Q: A tyrosine in a loop near the target's C terminus marks this site on the sulfurtransferase of Candidatus Portiera aleyrodidarum. The binder is a 76-residue minibinder.

Target: MKNKKKIILINKKYIELDSEGYLKYVNDWNPYVGHELAYKEGRKLLSSHWEIILLLRKFYYKYKISPTMIPLINEIKQINYKKGNSIYLLKLFTSKTLESPARIAARIAGLPKPKYCI

Starting binder: SSKEELIEAGLEAIVDASLPTALKVLQGKMTKKDALKQVRALLDIASKMPGKSRKDVAQHNRDLIKEIKDLPPPNN

In silico complex, binder last:
């Protein structure tokens, strides 16, 4: 069992991540940090990614949690019904390790790992 | 209560179990036929569970079935 923290240098600041790559302190995040977190996973962020990332941060400030897939889909449906589905999210935040898009998006958005609490 | 929380966690786990199946279809690593069989089995489980999220989880899997059916064939 390993509780290994990671410290990375982003824009001349040391940024602390947990062992799963999630930002330890939500307030360390800015769009540049988001870009760097995505880059380290081999991801290029397009406008469609930023739409979801910013929606997640708005959700977090309102509810103080990161949404799992169904609440995330429901929030997306309120903005654009056609984008509120799992296939869209899987295409946007694809994973070779079969990881959930909600987890990937939260990690890039500098938010806590989604957990089931609702 | 912790019983309601466990039921809701189980319902969410059905969503989480359906996603790798859909991803494998997108990656060309599983046929639509096999994926639909798995997602339908998970839908059946969710439909028999109690809980506040049951209807939402069942609807998610029904929607996912439609989305998988509409995917183009793999480009292999």
């Amino acid at each position: 069992m390993k509780n290994k923290k990671k410290i990375i240098l982003i824009n001349k600041k040391y940024i602390e991540l947990d062992s799963e790559g999630y930002l330890k302190y939500v307030n360390d995040w800015n769009p540049y940090v988001g870009h760097e977190l995505a880059y380290k996973e081999g991801r290029k962020l397009l406008s469609s990614h930023w739409e979801i990332i910013l929606l997640l941060r708005k959700f977090y400030y309102k509810y103080k949690i990161s949404p799992t897939m169904i609440p995330l889909i429901n929030e997306i449906k309120q903005i654009n019904y056609k984008k509120g589905n799992s296939i869209y999210l899987l295409k946007l935040f694809t994973s070779k390790t079969l990881e959930s898009p909600a987890r990937i998006a939260a990690r890039i958005a500098g938010l806590p790992k989604p957990k089931y609490c609702i | 209560s912790s019983k309601e929380e466990l039921i809701e966690a189980g319902l969410e786990a059905i969503v989480d179990a359906s996603l790798p199946t859909a991803l494998k279809v997108l990656q060309g690593k599983m046929t639509k036929k096999d994926a639909l069989k798995q997602v339908r089995a998970l839908l059946d489980i969710a439909s028999k569970m109690p809980g506040k999220s049951r209807k939402d989880v069942a609807q998610h899997n029904r929607d996912l079935i439609k989305e998988i059916k509409d995917l183009p064939p793999p480009n292999n």

How is each replacement judged?

A: Each design is compared with the parent sequence, meaning the best one so far. All structures and effects come from computation, and none is measured in an experiment.

Q: What do A9L in the binder's helix 1 and D63W in its helix 3 do?

A: They bring a large predicted loss. Originally A9 grazes target Y116 and D63 forms a salt bridge with target K77, but the variant cannot be placed reliably. Trading that charge for a bulky ring may be costly, though neither replacement is tested alone.

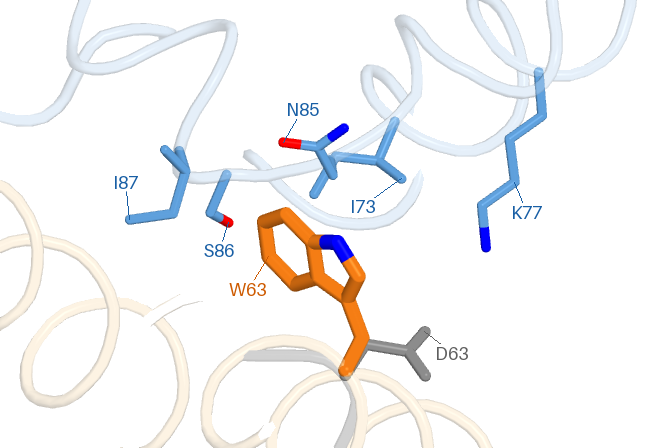
D63W is shown near target I73, K77 and I87, with the old side chain gray, the new one orange and target residues blue. Dashes in these pictures mark polar contacts in a single prediction; the discussion ignores those that don't recur across predictions.

Q: And E8K with L23K, both in helix 1?

A: This design scores far below the parent sequence. E8 lightly touches target I118 and L23 rests against target L98, while the lysine version has no dependable pose. A charge beside that nonpolar leucine is a plausible cause.

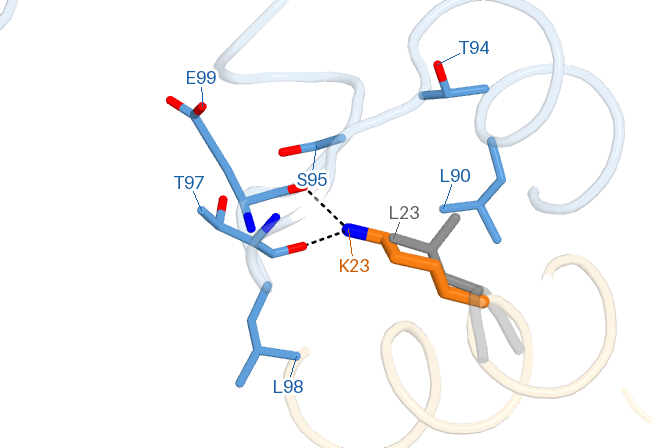
L23K is shown with target L90, S95 and L98.

Q: What about E8F alone?

A: Predicted binding is improved. Where glutamate only skims target I118, phenylalanine lies against target Y116 and C117, probably giving that loop a broader nonpolar surface to meet. E8F is carried forward.

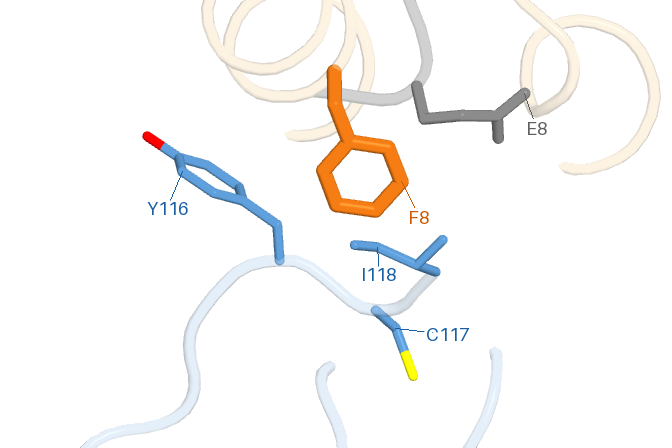
E8F appears beside target Y116, C117 and I118.

Q: How does L19D, further along helix 1, fare?

A: It ranks far worse. L19 fits against target M69, L90 and S100, and with aspartate no convincing complex emerges. This parent sequence seems to rely on nonpolar packing that a short, charged side chain cannot supply.

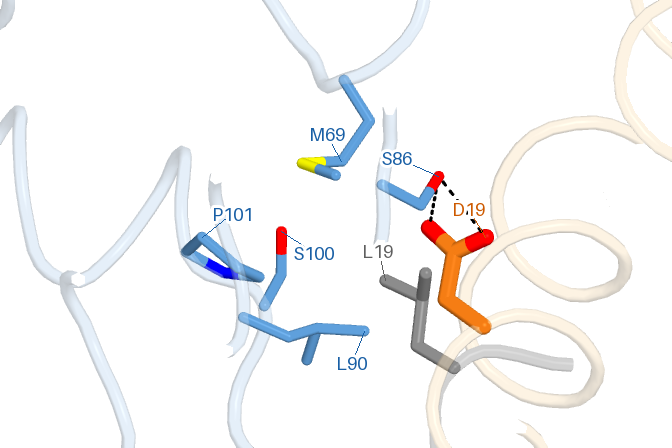
L19D is drawn among target M69, S86, L90 and S100.

Q: Suppose L19N is paired with S53W in helix 3?

A: The predicted loss is large. Polar asparagine replaces the same packed leucine, S53 has no consistent target partner, and the variant's placement is uncertain. Losing the leucine would fit the previous result, but the tryptophan may contribute.

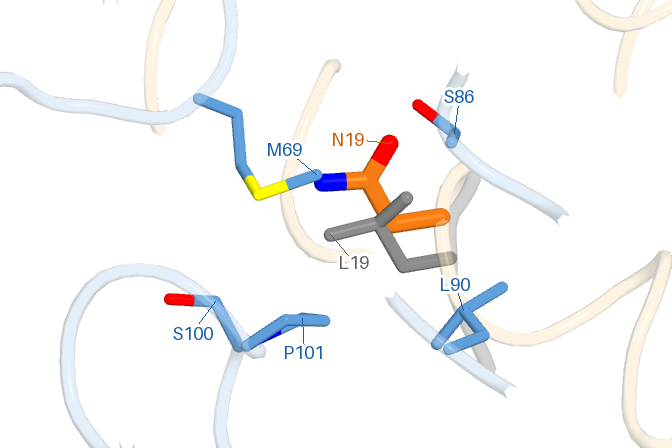
L19N is shown near target M69, L90 and S100.

Q: What happens with L26E and Q27E in helix 1?

A: Predicted binding is greatly reduced. L26 nestles among target I87, L90 and K91, while Q27 just reaches target T94. There is no trustworthy pose for the glutamates, but a charge at 26 presumably suits that largely nonpolar patch poorly.

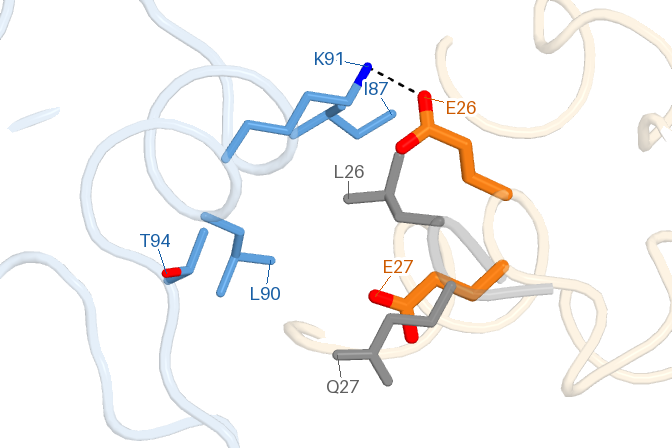
L26E and Q27E appear with target I87, L90, K91 and T94.

Q: And L26K by itself?

A: It scores far below the parent sequence. The leucine's packing against target I87, L90 and K91 gives way to an unresolved complex. Here position 26 is isolated, which suggests that lysine's long carbon chain, with its charged tip, is no substitute for leucine.

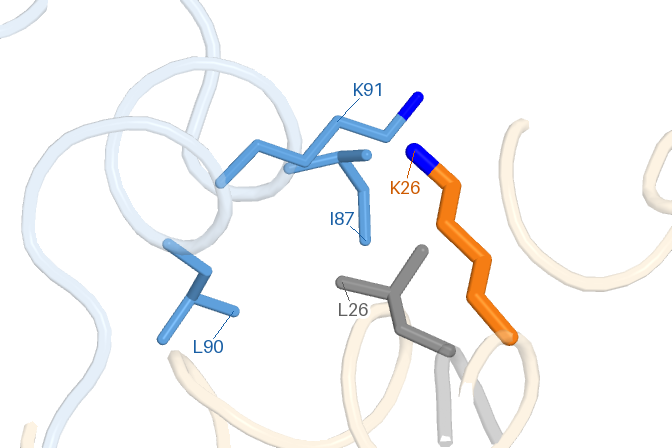
L26K is drawn beside target I87, L90 and K91.

Q: What does A9M in helix 1 do?

A: It gives a predicted gain and is kept. In this parent sequence A9 already meets target Y116, and the longer, flexible methionine may fit the ring more closely. Binder D16 gains a hydrogen bond to the backbone of target I118, and binder D63 regains its salt bridge with target K77, although F8 leaves target C117.

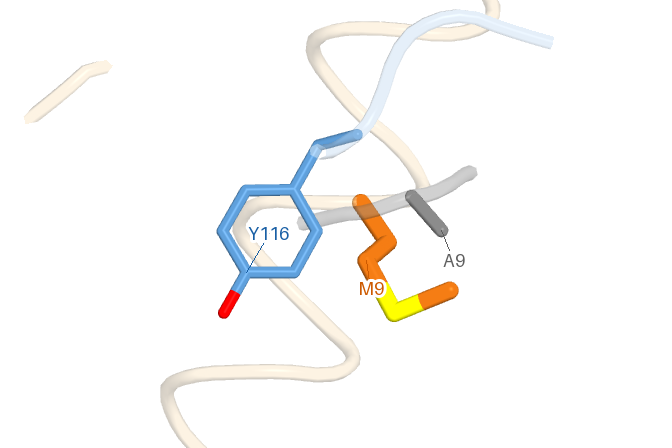
A9M is shown next to target Y116.

Q: How about P20A in helix 1 with D70A in helix 3?

A: The pair ranks better, and both join the parent sequence. A20 touches target L98 as proline does, and binder position 70 has no lasting contact either way. Binder E12 and D16 gain salt bridges with target R103 and L23 reaches target L90, while E12 leaves target T68 and V15 leaves target M69. Removing proline may steady the helix, but the two effects cannot be separated.

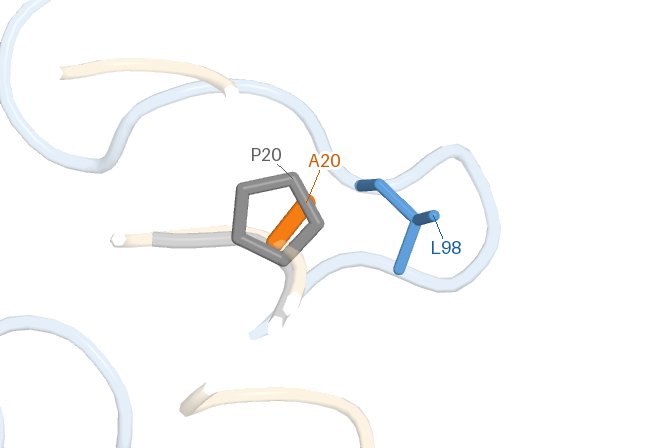
P20A appears beside target L98.

Q: What comes of E67M in helix 3?

A: Predicted binding is essentially unchanged, so E67 stays. Glutamate lies against target N85 and I87 and hydrogen bonds to the backbone of target S86 and I87. Methionine meets target I87 and L90 in a shifted pose that lacks the salt bridges to target R103. New packing may roughly offset the lost polar contacts.

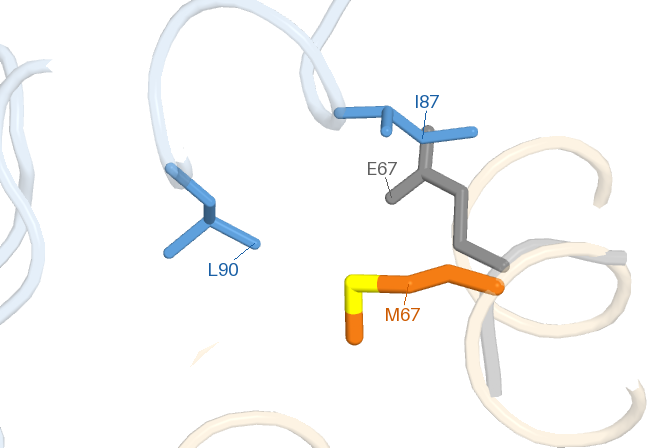
E67M is shown with target I87 and L90.

Q: And V57A, in the same helix?

A: It scores below the parent sequence. Valine leans on target I118, whereas alanine only grazes target I70 and is perhaps too small to fill the space. Binder E12 turns back toward target T68, and the salt bridges to target R103 disappear.

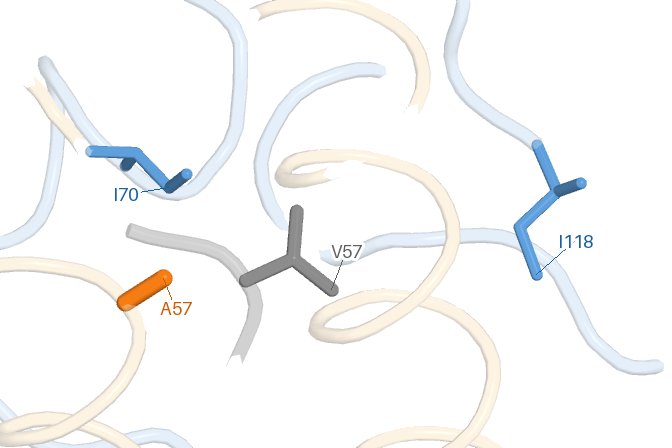
V57A is drawn with target I70 and I118.

Q: What about F8E together with L19D in helix 1?

A: This is a predicted gain, and both are carried forward. E8 keeps the phenylalanine's contact with target Y116. D19 gives up the leucine's contact with target M69 but still touches L90 and adds a hydrogen bond to S86. Binder E12 and V15 now meet target T68 and I70, respectively, while some contacts elsewhere lapse.

L19D alone is a large predicted loss in an earlier parent sequence, so context matters. The intervening A9M, P20A and D70A might hold aspartate where it can hydrogen bond, or F8E might help. The contacts do not settle which.

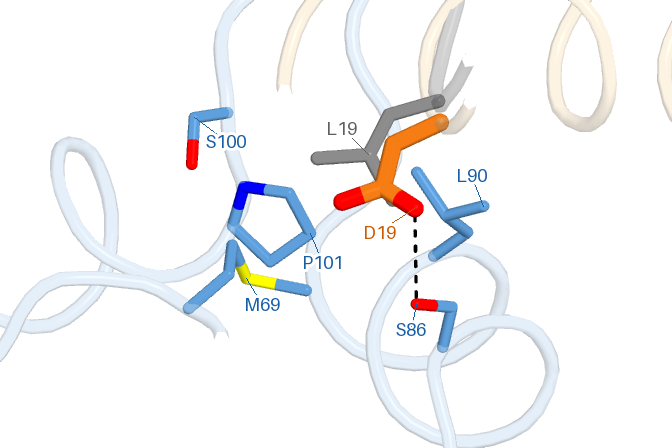
L19D appears among target M69, S86, L90 and S100.

Q: How do V57W and E67H in helix 3 compare?

A: They rank far worse. W57 presses against target I70, which valine only brushes in this parent sequence. H67 stays against target N85 and I87 but lacks glutamate's hydrogen bond to the I87 backbone. That missing bond or the tryptophan's bulk could be responsible, despite added packing.

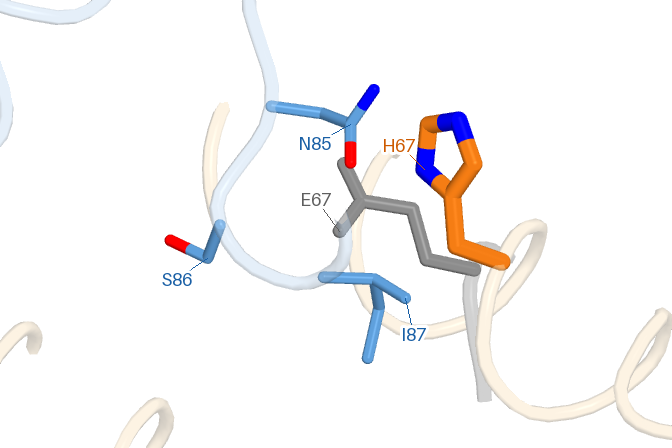
E67H is shown beside target N85, S86 and I87.

Q: What if E8K is combined with L23A in helix 1?

A: The design scores about level with the parent sequence and is not kept. K8 touches target Y116 as glutamate does. A23 retains target L90 but loses the leucine's reach to S95 and L98, while binder L26 regains target L90. This hints that L23K drives the earlier loss with E8K, although the parent sequences differ.

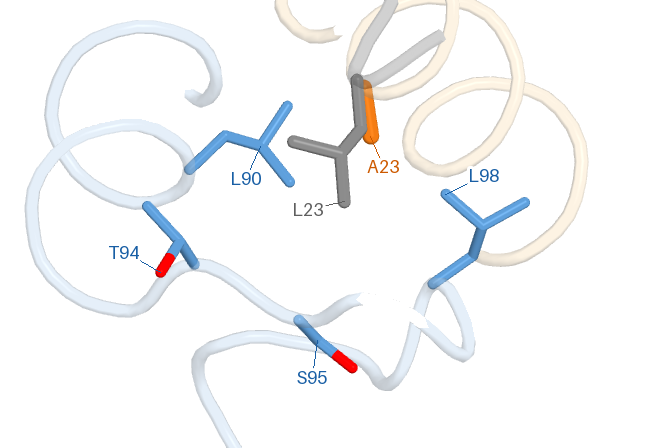
L23A is drawn near target L90, S95 and L98.

Q: And M9W in helix 1?

A: There is no clear predicted change, and M9 remains. Both side chains lie against target Y116. Binder E12 gains a hydrogen bond to target T68 as E5 loses touch with the tyrosine, so the larger ring seems to offer no net benefit.

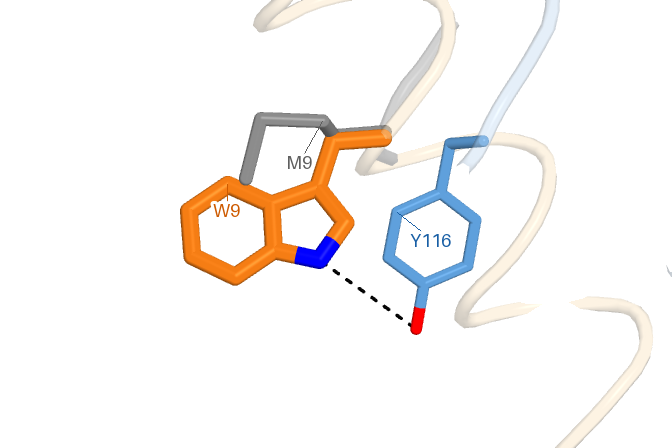
M9W appears next to target Y116.

Q: What do D19E in helix 1 and D63N in helix 3 do?

A: They leave predicted binding about the same, and neither is kept. E19 preserves the hydrogen bond to target S86 and touches M69 in place of L90. Binder position 63 hardly reaches target K77 with either residue, which may be why its charge seems dispensable here.

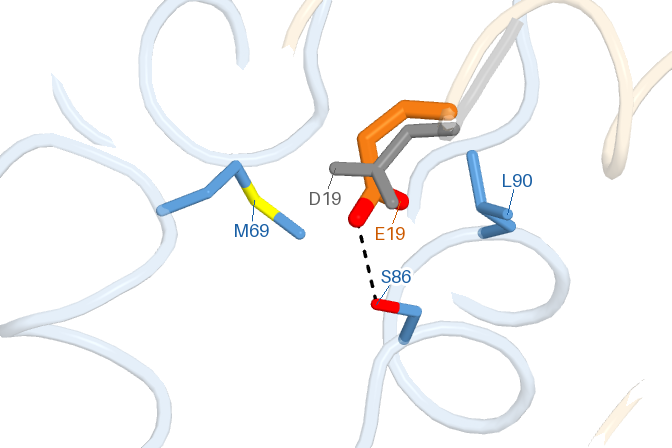
D19E is shown with target M69, S86 and L90.

Q: Which design ranks best overall?

A: The one produced by F8E with L19D. It scores far above the start and has a confidently predicted interface. With position 8 back at glutamate, its net replacements are A9M, L19D, P20A and D70A.

Best binder: SSKEELIEMGLEAIVDASDATALKVLQGKMTKKDALKQVRALLDIASKMPGKSRKDVAQHNRDLIKEIKALPPPNN

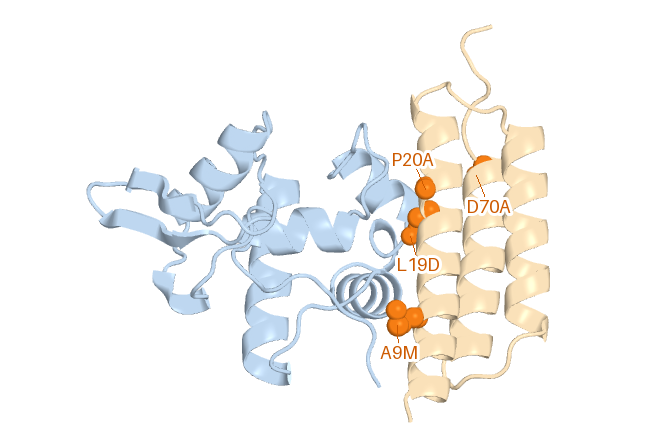
The whole complex is shown with the target pale blue, the binder pale orange and side chains that differ from the start as orange spheres.

Q: So what does this target want from a binder?

A: Along binder helix 1, the predictions favor a sizable nonpolar side chain at 9 against target Y116, with methionine and tryptophan about equal, and leucine at 26 against target I87 and K91. Position 8 is more permissive. A20 and L23 cover target L98, though alanine at 23 is tolerated alongside E8K. Position 19 depends on its surroundings: leucine is favored in the earlier setting, while the best design has an acid hydrogen bonding to target S86.

On helix 3, they favor valine over alanine at 57, and at 67 either glutamate bonding to the target backbone or methionine packing against target I87. Binder H60 meets target I70 and S86 but is never varied. The predictions argue against a charge at 26 and, less surely because the evidence comes from paired replacements, against lysine at 23, tryptophan at 57 or 63, and histidine at 67.